# Side-chain edits in a nanobody facing a mixed greasy and charged edge of an archaeal phosphoesterase

## The chemical problem

The target is a phosphoesterase from Archaea, possibly a single domain of it. The binder is a nanobody, whose three variable loops (CDR1, CDR2 and CDR3) do most of the touching. The site is awkward because it is two surfaces in one. Greasy side chains from neighboring strands lie beside acidic ones, and charged loops and a helix end border them. A binder has to cover the greasy part without stranding its own polar groups, and to meet the charges without repelling them.

Target sequence: MIKVNKDELLIGLIGDTHIPSRQSEIPPIIIEDFKKRNIDYLLHLGDFTSYKVYTNLQETFGKDKVIAVIGNMDKHQLREILPETLELELYGHKIFITHGMGGPNIIIKRLNKKFDLSKYDIIIFGHVHRPYNETWRDGKLYLCPGTPTDKHFTDINSYAYFRISKEKVEPEIIYL

Starting binder sequence: EVQLVESGGGLVQAGGSLRLSCVASGITGLSAYMAWYRQPPGNERDWVATIINDIPFYADSVKGRFTVSRDNAKNTLYLQMNSLEPEDTATYYCWDFERPIWGQGTLVTVSS

Backbone model:
Amino acid sequence: MIKVNKDELLIGLIGDTHIPSRQSEIPPIIIEDFKKRNIDYLLHLGDFTSYKVYTNLQETFGKDKVIAVIGNMDKHQLREILPETLELELYGHKIFITHGMGGPNIIIKRLNKKFDLSKYDIIIFGHVHRPYNETWRDGKLYLCPGTPTDKHFTDINSYAYFRISKEKVEPEIIYL
Amino acid sequence: EVQLVESGGGLVQAGGSLRLSCVASGITGLSAYMAWYRQPPGNERDWVATIINDIPFYADSVKGRFTVSRDNAKNTLYLQMNSLEPEDTATYYCWDFERPIWGQGTLVTVSS
């Protein structure tokens, strides 16, 4: 389908999976949850890090349902096919997507320094291995799914989804 | 060096149609992530559409009137513009997310 004809979409969010260095696979409970919810798209915020993780997600959900940006640790094969940034508009909500840089306490400042975010309503990012679901003082929603696999830099493992329609944006962080 | 060359612009009456082309030179294959942007006279560049493999996403202002598509064998990205309105007047640019270089664009002028 080349045209969105639903009143609402459900988008799965995952990032910083770091396969195989942190775990051998994305925890299957996450994949099964996304299937159970019938997500319309899966958005991976980068740091897969292997190409096989990307292709496995495509095999599982369909090539046309997996959307991704490149992370700083991703292997060369992924750097040849994935963008650094992506922008979308869904139901009138303008969305900016990037992996991100810097630490968790400065990430929002670093994003606004590197990018002109003035026209976007929703900023989705990864990198910091910490979930974010915050409406900032600039009126924008900053959303990060965290990491489902890394226990080296955090004790908190998570993924996310959001439901989006003309009337609402409803993100939810899911803790493992 | 890789360049993106836009063509197909011109003067058209309101309600008319144009098809823009974007040809990648000096390399094989379009990136999986491609986009169209436009810059109205005296204004900033605005996002029009993104295509990820074969799945398009559109700005609300063009949804239902514009169609983005690709022909990978010809290294060409297309923008089919139907039901054109004077507000669509702009220089149109293609964008390859792997190659962040803007070309010269192609001017579309829609008269009332």
């Amino acid at each position: 389908m080349i045209k969105v004809n639903k009143d609402e979409l459900l988008i799965g969010l995952i990032g910083d999976t770091h396969i195989p260095s942190r775990q051998s696979e994305i925890p299957p409970i996450i994949i099964e949850d996304f299937k159970k919810r019938n997500i319309d798209y899966l958005l991976h915020l980068g740091d897969f890090t292997s190409y096989k993780v990307y292709t496995n997600l495509q095999e599982t959900f369909g090539k046309d349902k997996v959307i991704a940006v490149i992370g700083n640790m991703d292997k060369h094969q992924l750097r040849e096919i994935l963008p650094e940034t992506l922008e979308l508009e869904l139901y009138g909500h303008k969305i900016f997507i990037t992996h991100g840089m810097g630490g968790p306490n400065i990430i929002i400042k670093r994003l606004n320094k590197k990018f002109d975010l003035s026209k976007y309503d929703i900023i989705i990012f990864g990198h910091v291995h910490r979930p974010y679901n915050e409406t900032w003082r600039d009126g924008k929603l900053y959303l990060c799914p965290g990491t489902p696999t890394d226990k080296h830099f955090t004790d908190i493992n998570s993924y996310a989804y959001f439901r989006i329609s003309k009337e609402k944006v409803e993100p939810e962080i899911i803790y493992l | 060096e890789v360049q993106l060359v836009e063509s197909g612009g011109g003067l058209v009456q309101a309600g008319g149609s144009l098809r823009l082309s974007c040809v990648a030179s000096g390399i094989t294959g379009l990136s999986a992530y491609m986009a169209w942007y436009r810059q109205p006279p005296g204004n900033e560049r605005d996002w029009v559409a993104t295509i990820i493999n074969d799945i398009p996403f559109y700005a609300d202002s063009v949804k239902g009137r514009f169609t983005v598509s690709r022909d990978n064998a010809k290294n060409t990205l297309y923008l089919q513009m139907n039901s054109l309105e004077p507000e669509d007047t702009a220089t149109y640019y293609c964008w390859d997310f792997e190659r962040p270089i803007w070309g010269q664009g192609t001017l579309v002028t829609v008269s009332s």

Numbering runs sequentially along each chain, so it differs from standard antibody schemes. In the starting model, binder Tyr33 (CDR1) packs against target Leu82, Pro83 and Leu86 and hydrogen-bonds to the backbone of Ala68. Binder Phe57 (CDR2) covers Ile67, Leu88 and Leu90, while Phe97 (CDR3) lies on Pro83, Thr85 and Leu86. Binder Asp60 sits near target Glu89, a pairing of like charges.

No laboratory measurement stands behind this note: the structures are computed, and each effect is called from a prediction model's own score for the interface. Each variant is compared with the parent, meaning the best design so far.

## Thr50→Met + Phe97→Val

Thr50, in CDR2, makes only slight contact with target Leu86 and Glu87. Phe97, in CDR3, packs on Pro83, Thr85 and Leu86. As for this pair of edits, the binder is predicted to end up binding far worse, and the parent is kept. The model settles on no reliable placement, so there are no new contacts to read. Valine is smaller than phenylalanine and probably covers less of the greasy patch, but the two edits cannot be separated.

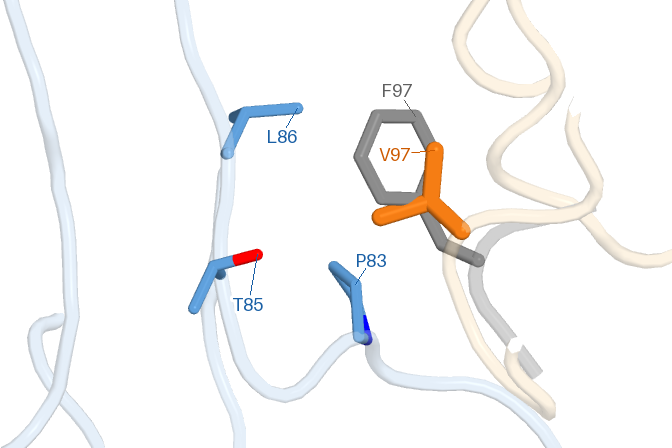
Phe97→Val laid onto the parent's pose, with the old side chain in gray, the new one in orange and target Pro83, Thr85 and Leu86 in blue. Throughout, dashed lines are the polar contacts of just the one model drawn; the text follows the consensus of the predictions, so the two can differ.

## Tyr33→Phe + Thr50→Pro + Ile55→Ser

Tyr33 holds the Ala68 backbone and packs on Leu82, Pro83 and Leu86. Thr50 grazes Leu86 and Glu87, and Ile55, in CDR2, rests on Asp64. Next to the parent, this variant is predicted to bind the target far worse, and it is set aside. Its modelled pose is too uncertain to interpret. Phenylalanine keeps the ring but lacks the hydroxyl, which may matter at Ala68; the other two edits could equally be responsible.

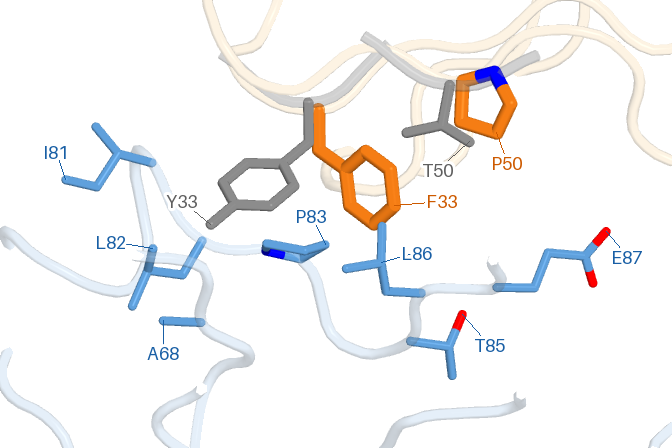
Tyr33→Phe and Thr50→Pro laid onto the parent's pose, near target Ala68, Leu82, Pro83, Leu86 and Glu87.

## Phe97→Trp

Here Phe97 changes alone, from its place on Pro83, Thr85 and Leu86. As a result of the edit, predicted affinity toward the target is plainly gained, and the variant becomes the new parent. Trp97 keeps all three contacts and adds Glu87. The larger aromatic surface likely accounts for the gain.

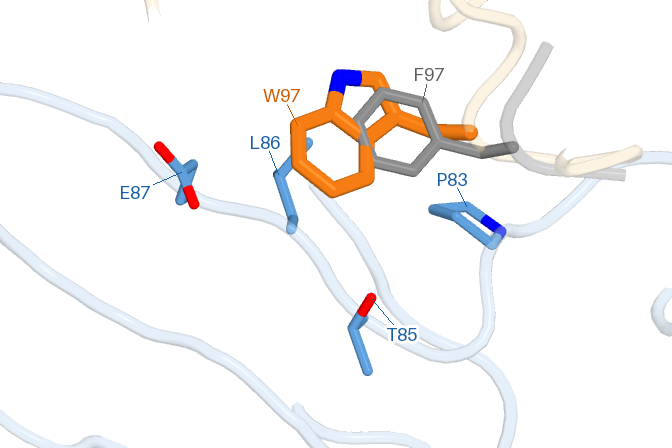
Phe97→Trp beside target Pro83, Thr85, Leu86 and Glu87.

## Phe57→Met

In the new parent, Phe57 packs on target Tyr41, Leu88 and Leu90. The Met57 variant's affinity for the target is estimated to be far lower than that of the parent, which remains in place. No trustworthy arrangement of the complex emerges. Methionine is also greasy, so the loss suggests that the aromatic ring itself matters here.

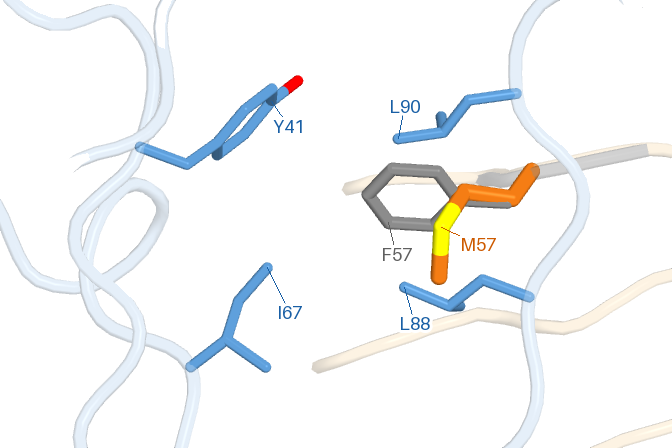
Phe57→Met laid onto the parent's pose, near target Tyr41, Ile67, Leu88 and Leu90.

## Phe57→Met + Trp97→Tyr

The methionine edit returns, now joined by a change at Trp97, which covers Pro83, Thr85, Leu86 and Glu87. Within the binder, this double change is predicted to decrease affinity for the target by a large margin, so the parent stands. The interface again cannot be placed with confidence. Because Phe57→Met is just as damaging alone, this result says little about tyrosine at position 97.

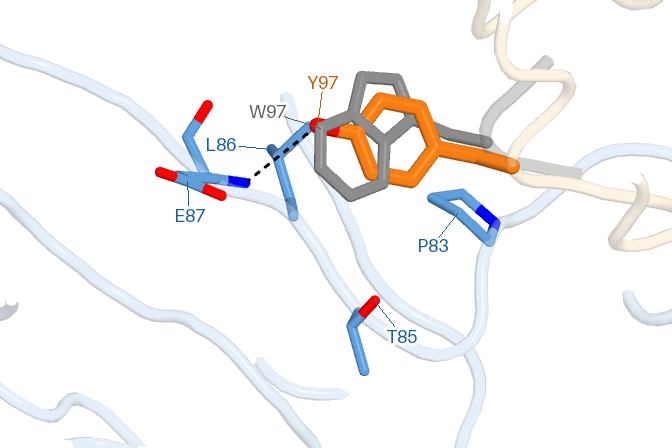
Trp97→Tyr beside target Pro83, Thr85, Leu86 and Glu87.

## Tyr33→Asn + Trp97→Asn + Glu98→Ser

Two aromatic residues and an acid change together: Tyr33 on Ala68, Leu82, Pro83 and Leu86; Trp97 on Pro83, Thr85, Leu86 and Glu87; and Glu98, in CDR3, on Ile81 and Leu82. As far as binding the target goes, the combination is predicted to be strongly detrimental, and it is dropped. The model gives no dependable contacts for it. Small polar side chains probably cover this greasy area poorly, though no single edit can be blamed.

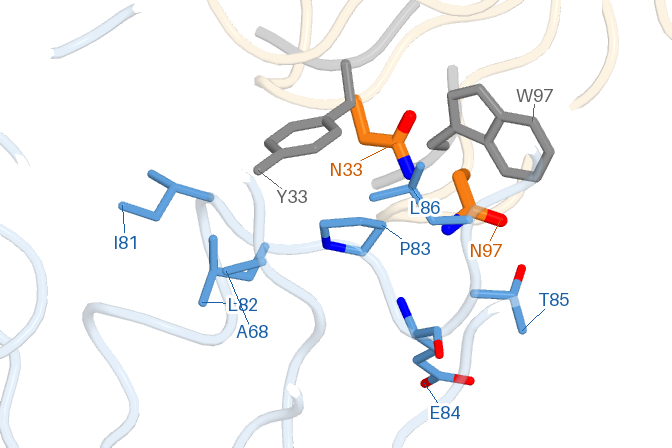
Tyr33→Asn and Trp97→Asn beside target Ala68, Leu82, Pro83, Thr85 and Leu86.

## Glu98→Met

Glu98 places a charged side chain against target Ile81 and Leu82. As for its replacement by methionine, the binder is expected to end up binding about as well as before, and the parent is retained. Met98 keeps both contacts and adds Glu80 and Pro83, while Thr50 loses a hydrogen bond to the backbone of Glu87. The gain in greasy contact and the lost bond may offset each other.

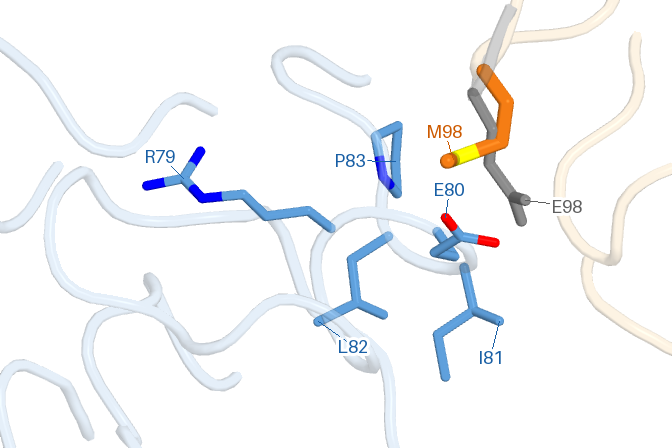
Glu98→Met beside target Arg79, Glu80, Ile81, Leu82 and Pro83.

## Ile55→Pro

Ile55 packs on target Tyr41 and Asp64. Next to the parent, the Pro55 variant is predicted to bind the target far worse, so it goes no further. Its placement is left unresolved. Proline restricts the backbone, and CDR2 may no longer take the shape that the interface needs.

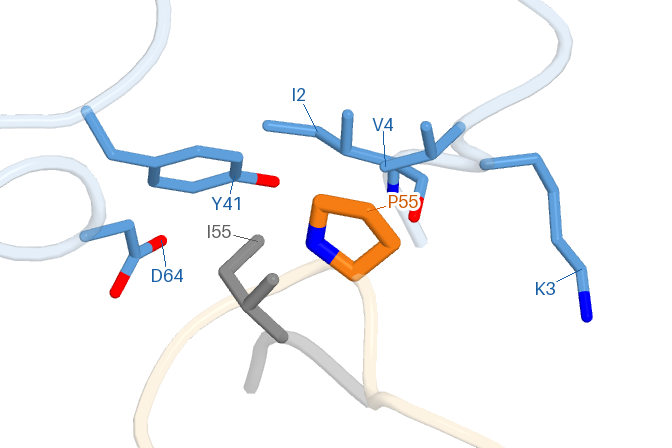
Ile55→Pro laid onto the parent's pose, near target Tyr41 and Asp64.

## Tyr33→Lys + Tyr58→Ile

Tyr33 is again at Ala68, Leu82, Pro83 and Leu86, while Tyr58, in CDR2, lightly touches Glu89. As a result of the two edits, predicted affinity toward the target is lost by a wide margin, and the parent carries on. No firm contacts can be described. Lysine brings a positive charge and no ring to a mostly greasy pocket, a plausible cause, but the edit at Tyr58 is not ruled out.

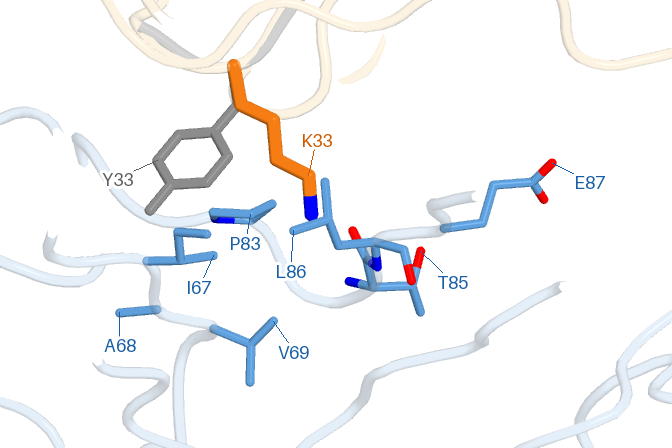
Tyr33→Lys laid onto the parent's pose, near target Ile67, Ala68, Pro83 and Leu86.

## Tyr33→Gln + Phe57→Leu + Glu98→Arg

This variant alters Tyr33, with its Ala68 bond and greasy contacts; Phe57, on Tyr41, Leu88 and Leu90; and Glu98, on Ile81 and Leu82. Its affinity for the target is estimated to be far lower than that of the parent, which is unchanged. The predicted complex is too vague to read. Two aromatic rings disappear at once, which likely costs packing, but the share of each edit stays unknown.

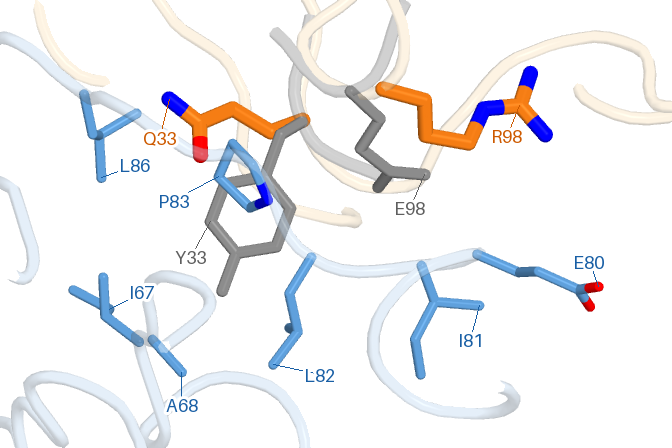
Tyr33→Gln and Glu98→Arg laid onto the parent's pose, near target Ala68, Ile81, Leu82, Pro83 and Leu86.

## Tyr33→Arg

Now Tyr33 changes alone, giving up its hydrogen bond to the Ala68 backbone and its packing on Leu82, Pro83 and Leu86. Within the binder, this change is predicted to decrease affinity for the target greatly, and it is not carried forward. The model finds no convincing pose. Arginine is long and polar but carries a charge and no aromatic ring, which probably suits these greasy neighbors badly.

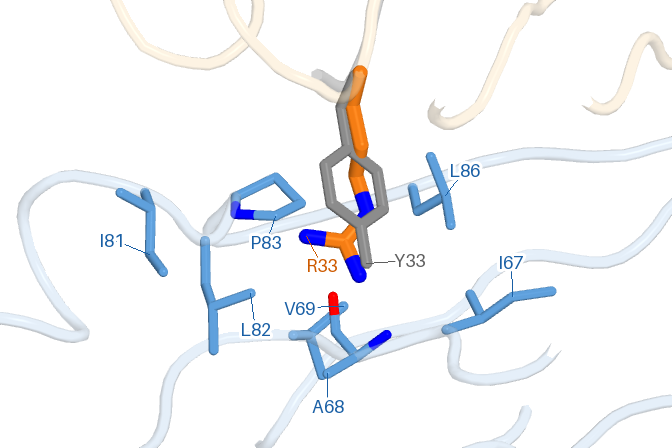
Tyr33→Arg laid onto the parent's pose, near target Ala68, Leu82, Pro83 and Leu86.

## Phe57→Tyr + Glu98→Lys + Arg99→Tyr

Phe57 sits on Tyr41, Leu88 and Leu90, Glu98 on Ile81 and Leu82, and Arg99, in CDR3, just reaches Glu80. As far as binding the target goes, the three edits together are predicted to be strongly detrimental, leaving the parent as it was. No contacts can be assigned with confidence. Tyrosine keeps a ring at position 57, so loss of aromaticity there cannot be the explanation, and the cause remains open.

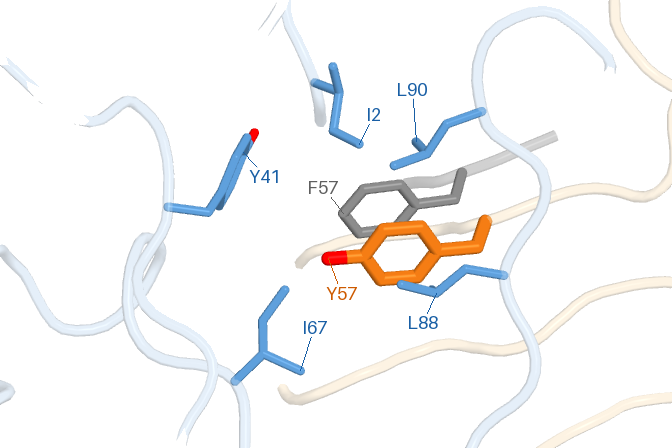
Phe57→Tyr beside target Tyr41, Ile67, Leu88 and Leu90.

## Ile52→Val + Phe57→Tyr

Ile52, in CDR2, packs on target Ile67, next to Phe57 on Tyr41, Leu88 and Leu90. As for this pair, the binder is predicted to end up binding far worse, and the parent holds. Once more the model commits to no pose. The added hydroxyl of tyrosine may be unwelcome among greasy side chains, but valine's smaller size is an alternative that this variant cannot exclude.

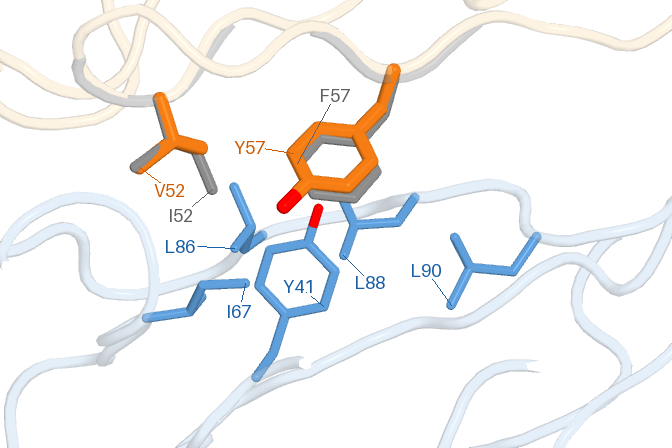
Ile52→Val and Phe57→Tyr laid onto the parent's pose, near target Tyr41, Ile67, Leu86, Leu88 and Leu90.

## Trp97→Tyr + Glu98→Met

Trp97 covers Pro83, Thr85, Leu86 and Glu87, and Glu98 lies on Ile81 and Leu82. Next to the parent, this variant is predicted to bind the target better, by a plain margin, and it becomes the new parent. Tyr97 keeps Pro83, Thr85 and Leu86, and its side chain hydrogen-bonds to the backbone of Glu87. Met98 reaches Glu80, Ile81, Leu82 and Pro83. Elsewhere, Ile52 gains Leu86, and Asp54 no longer crowds the like-charged Asp64. Since Glu98→Met is neutral by itself in the earlier parent, Tyr97 or the pairing probably matters.

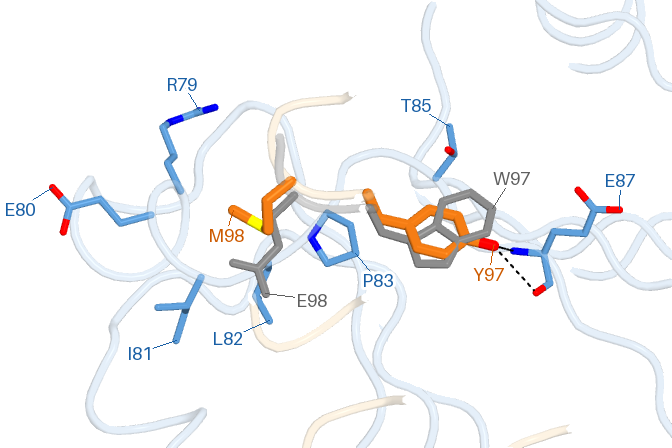
Trp97→Tyr and Glu98→Met beside target Glu80, Ile81, Leu82, Pro83, Thr85 and Glu87.

## Pro56→Asn + Ala59→Lys + Met98→Leu

Pro56, in CDR2, has no steady contact with the target. Ala59, also in CDR2, barely meets Glu89, and Met98 packs on Glu80, Ile81, Leu82 and Pro83. As a result of the three edits, predicted affinity toward the target is plainly gained, and this variant is the parent from here on. Lys59 forms a salt bridge with Glu89, Asn56 still lacks a steady contact, and Leu98 keeps all but Pro83. Ile55 gains Lys65 and Ile67, while Trp47 and Thr50 lose contacts with Leu88, and Thr50 its bond to Glu87. Opposite charges meeting at Glu89 may well help, but the edits are not isolated.

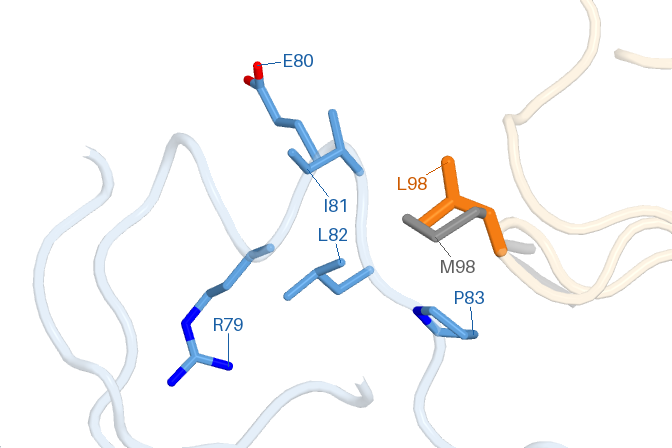
Met98→Leu beside target Arg79, Glu80, Ile81, Leu82 and Pro83.

## Phe57→Met + Tyr97→Asn

Phe57 now covers Ile67 as well as Tyr41, Leu88 and Leu90. Tyr97 packs on Pro83, Thr85 and Leu86 and bonds to the Glu87 backbone. The double variant's affinity for the target is estimated to be far lower than that of the parent, which stays. Its pose is not reliable enough to describe. Both edits remove an aromatic ring, and Phe57→Met is already very costly alone in an earlier parent.

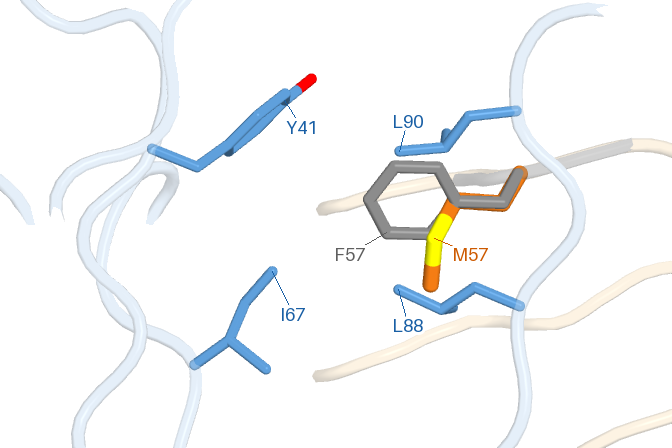
Phe57→Met laid onto the parent's pose, near target Tyr41, Ile67, Leu88 and Leu90.

## Ile55→Phe

Ile55 packs on target Tyr41, Asp64, Lys65 and Ile67. Within the binder, its change to phenylalanine is predicted to decrease affinity for the target, plainly but not drastically, so the parent is kept. Phe55 holds Tyr41, Asp64 and Ile67 but loses Lys65, while Thr50 regains Leu88. The bulkier ring probably fits this spot less well than isoleucine.

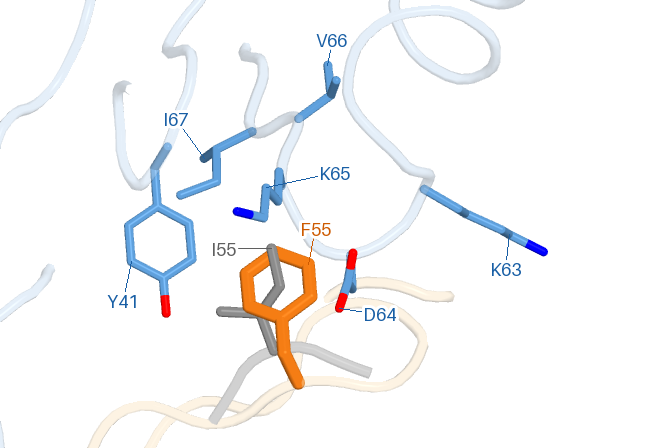
Ile55→Phe beside target Tyr41, Asp64, Lys65 and Ile67.

## The best design

The best design overall is the variant that brings in Asn56, Lys59 and Leu98 on top of Tyr97. It is predicted to bind far better than the starting binder, with a confidently modelled interface; whether it binds in reality is unknown.

Final binder sequence: EVQLVESGGGLVQAGGSLRLSCVASGITGLSAYMAWYRQPPGNERDWVATIINDINFYKDSVKGRFTVSRDNAKNTLYLQMNSLEPEDTATYYCWDYLRPIWGQGTLVTVSS

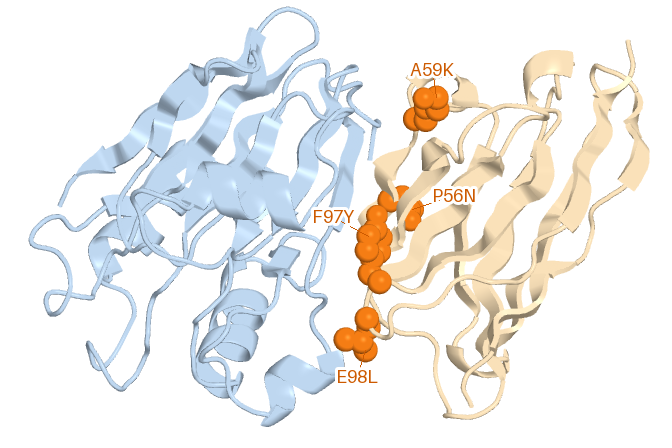
The whole final complex, with the target in pale blue, the binder in pale orange and the side chains that differ from the start as orange spheres.

## What this target wants from a binder

The predictions favor an aromatic core at binder positions 33, 57 and 97. At 33, tyrosine both packs on Leu82, Pro83 and Leu86 and bonds to the Ala68 backbone. Arginine alone is very costly there, and phenylalanine, asparagine, lysine and glutamine appear only in failing combinations. At 57, phenylalanine suits Tyr41, Ile67, Leu88 and Leu90. Methionine alone is very costly, while leucine and tyrosine fare badly only alongside other edits, so their own effects are unsettled.

Position 97 wants a large ring over Pro83, Thr85 and Leu86. Tryptophan improves on phenylalanine, and tyrosine, which adds a bond to the Glu87 backbone, does well beside Met98. Valine and asparagine occur only in variants that lose heavily.

Around this core, position 98 accepts greasy, flexible side chains facing Ile81 and Leu82: methionine is neutral alone, and methionine and leucine both appear in improved combinations. Position 55 favors isoleucine over phenylalanine and, far more strongly, over proline. At 59, lysine offers a sensible partner for Glu89, though its separate contribution is untested.

What the predictions advise against is charge at position 33, loss of the ring at 57, and proline at 55. Small or polar replacements in the aromatic core look risky too, with less certainty, because they are never tried alone.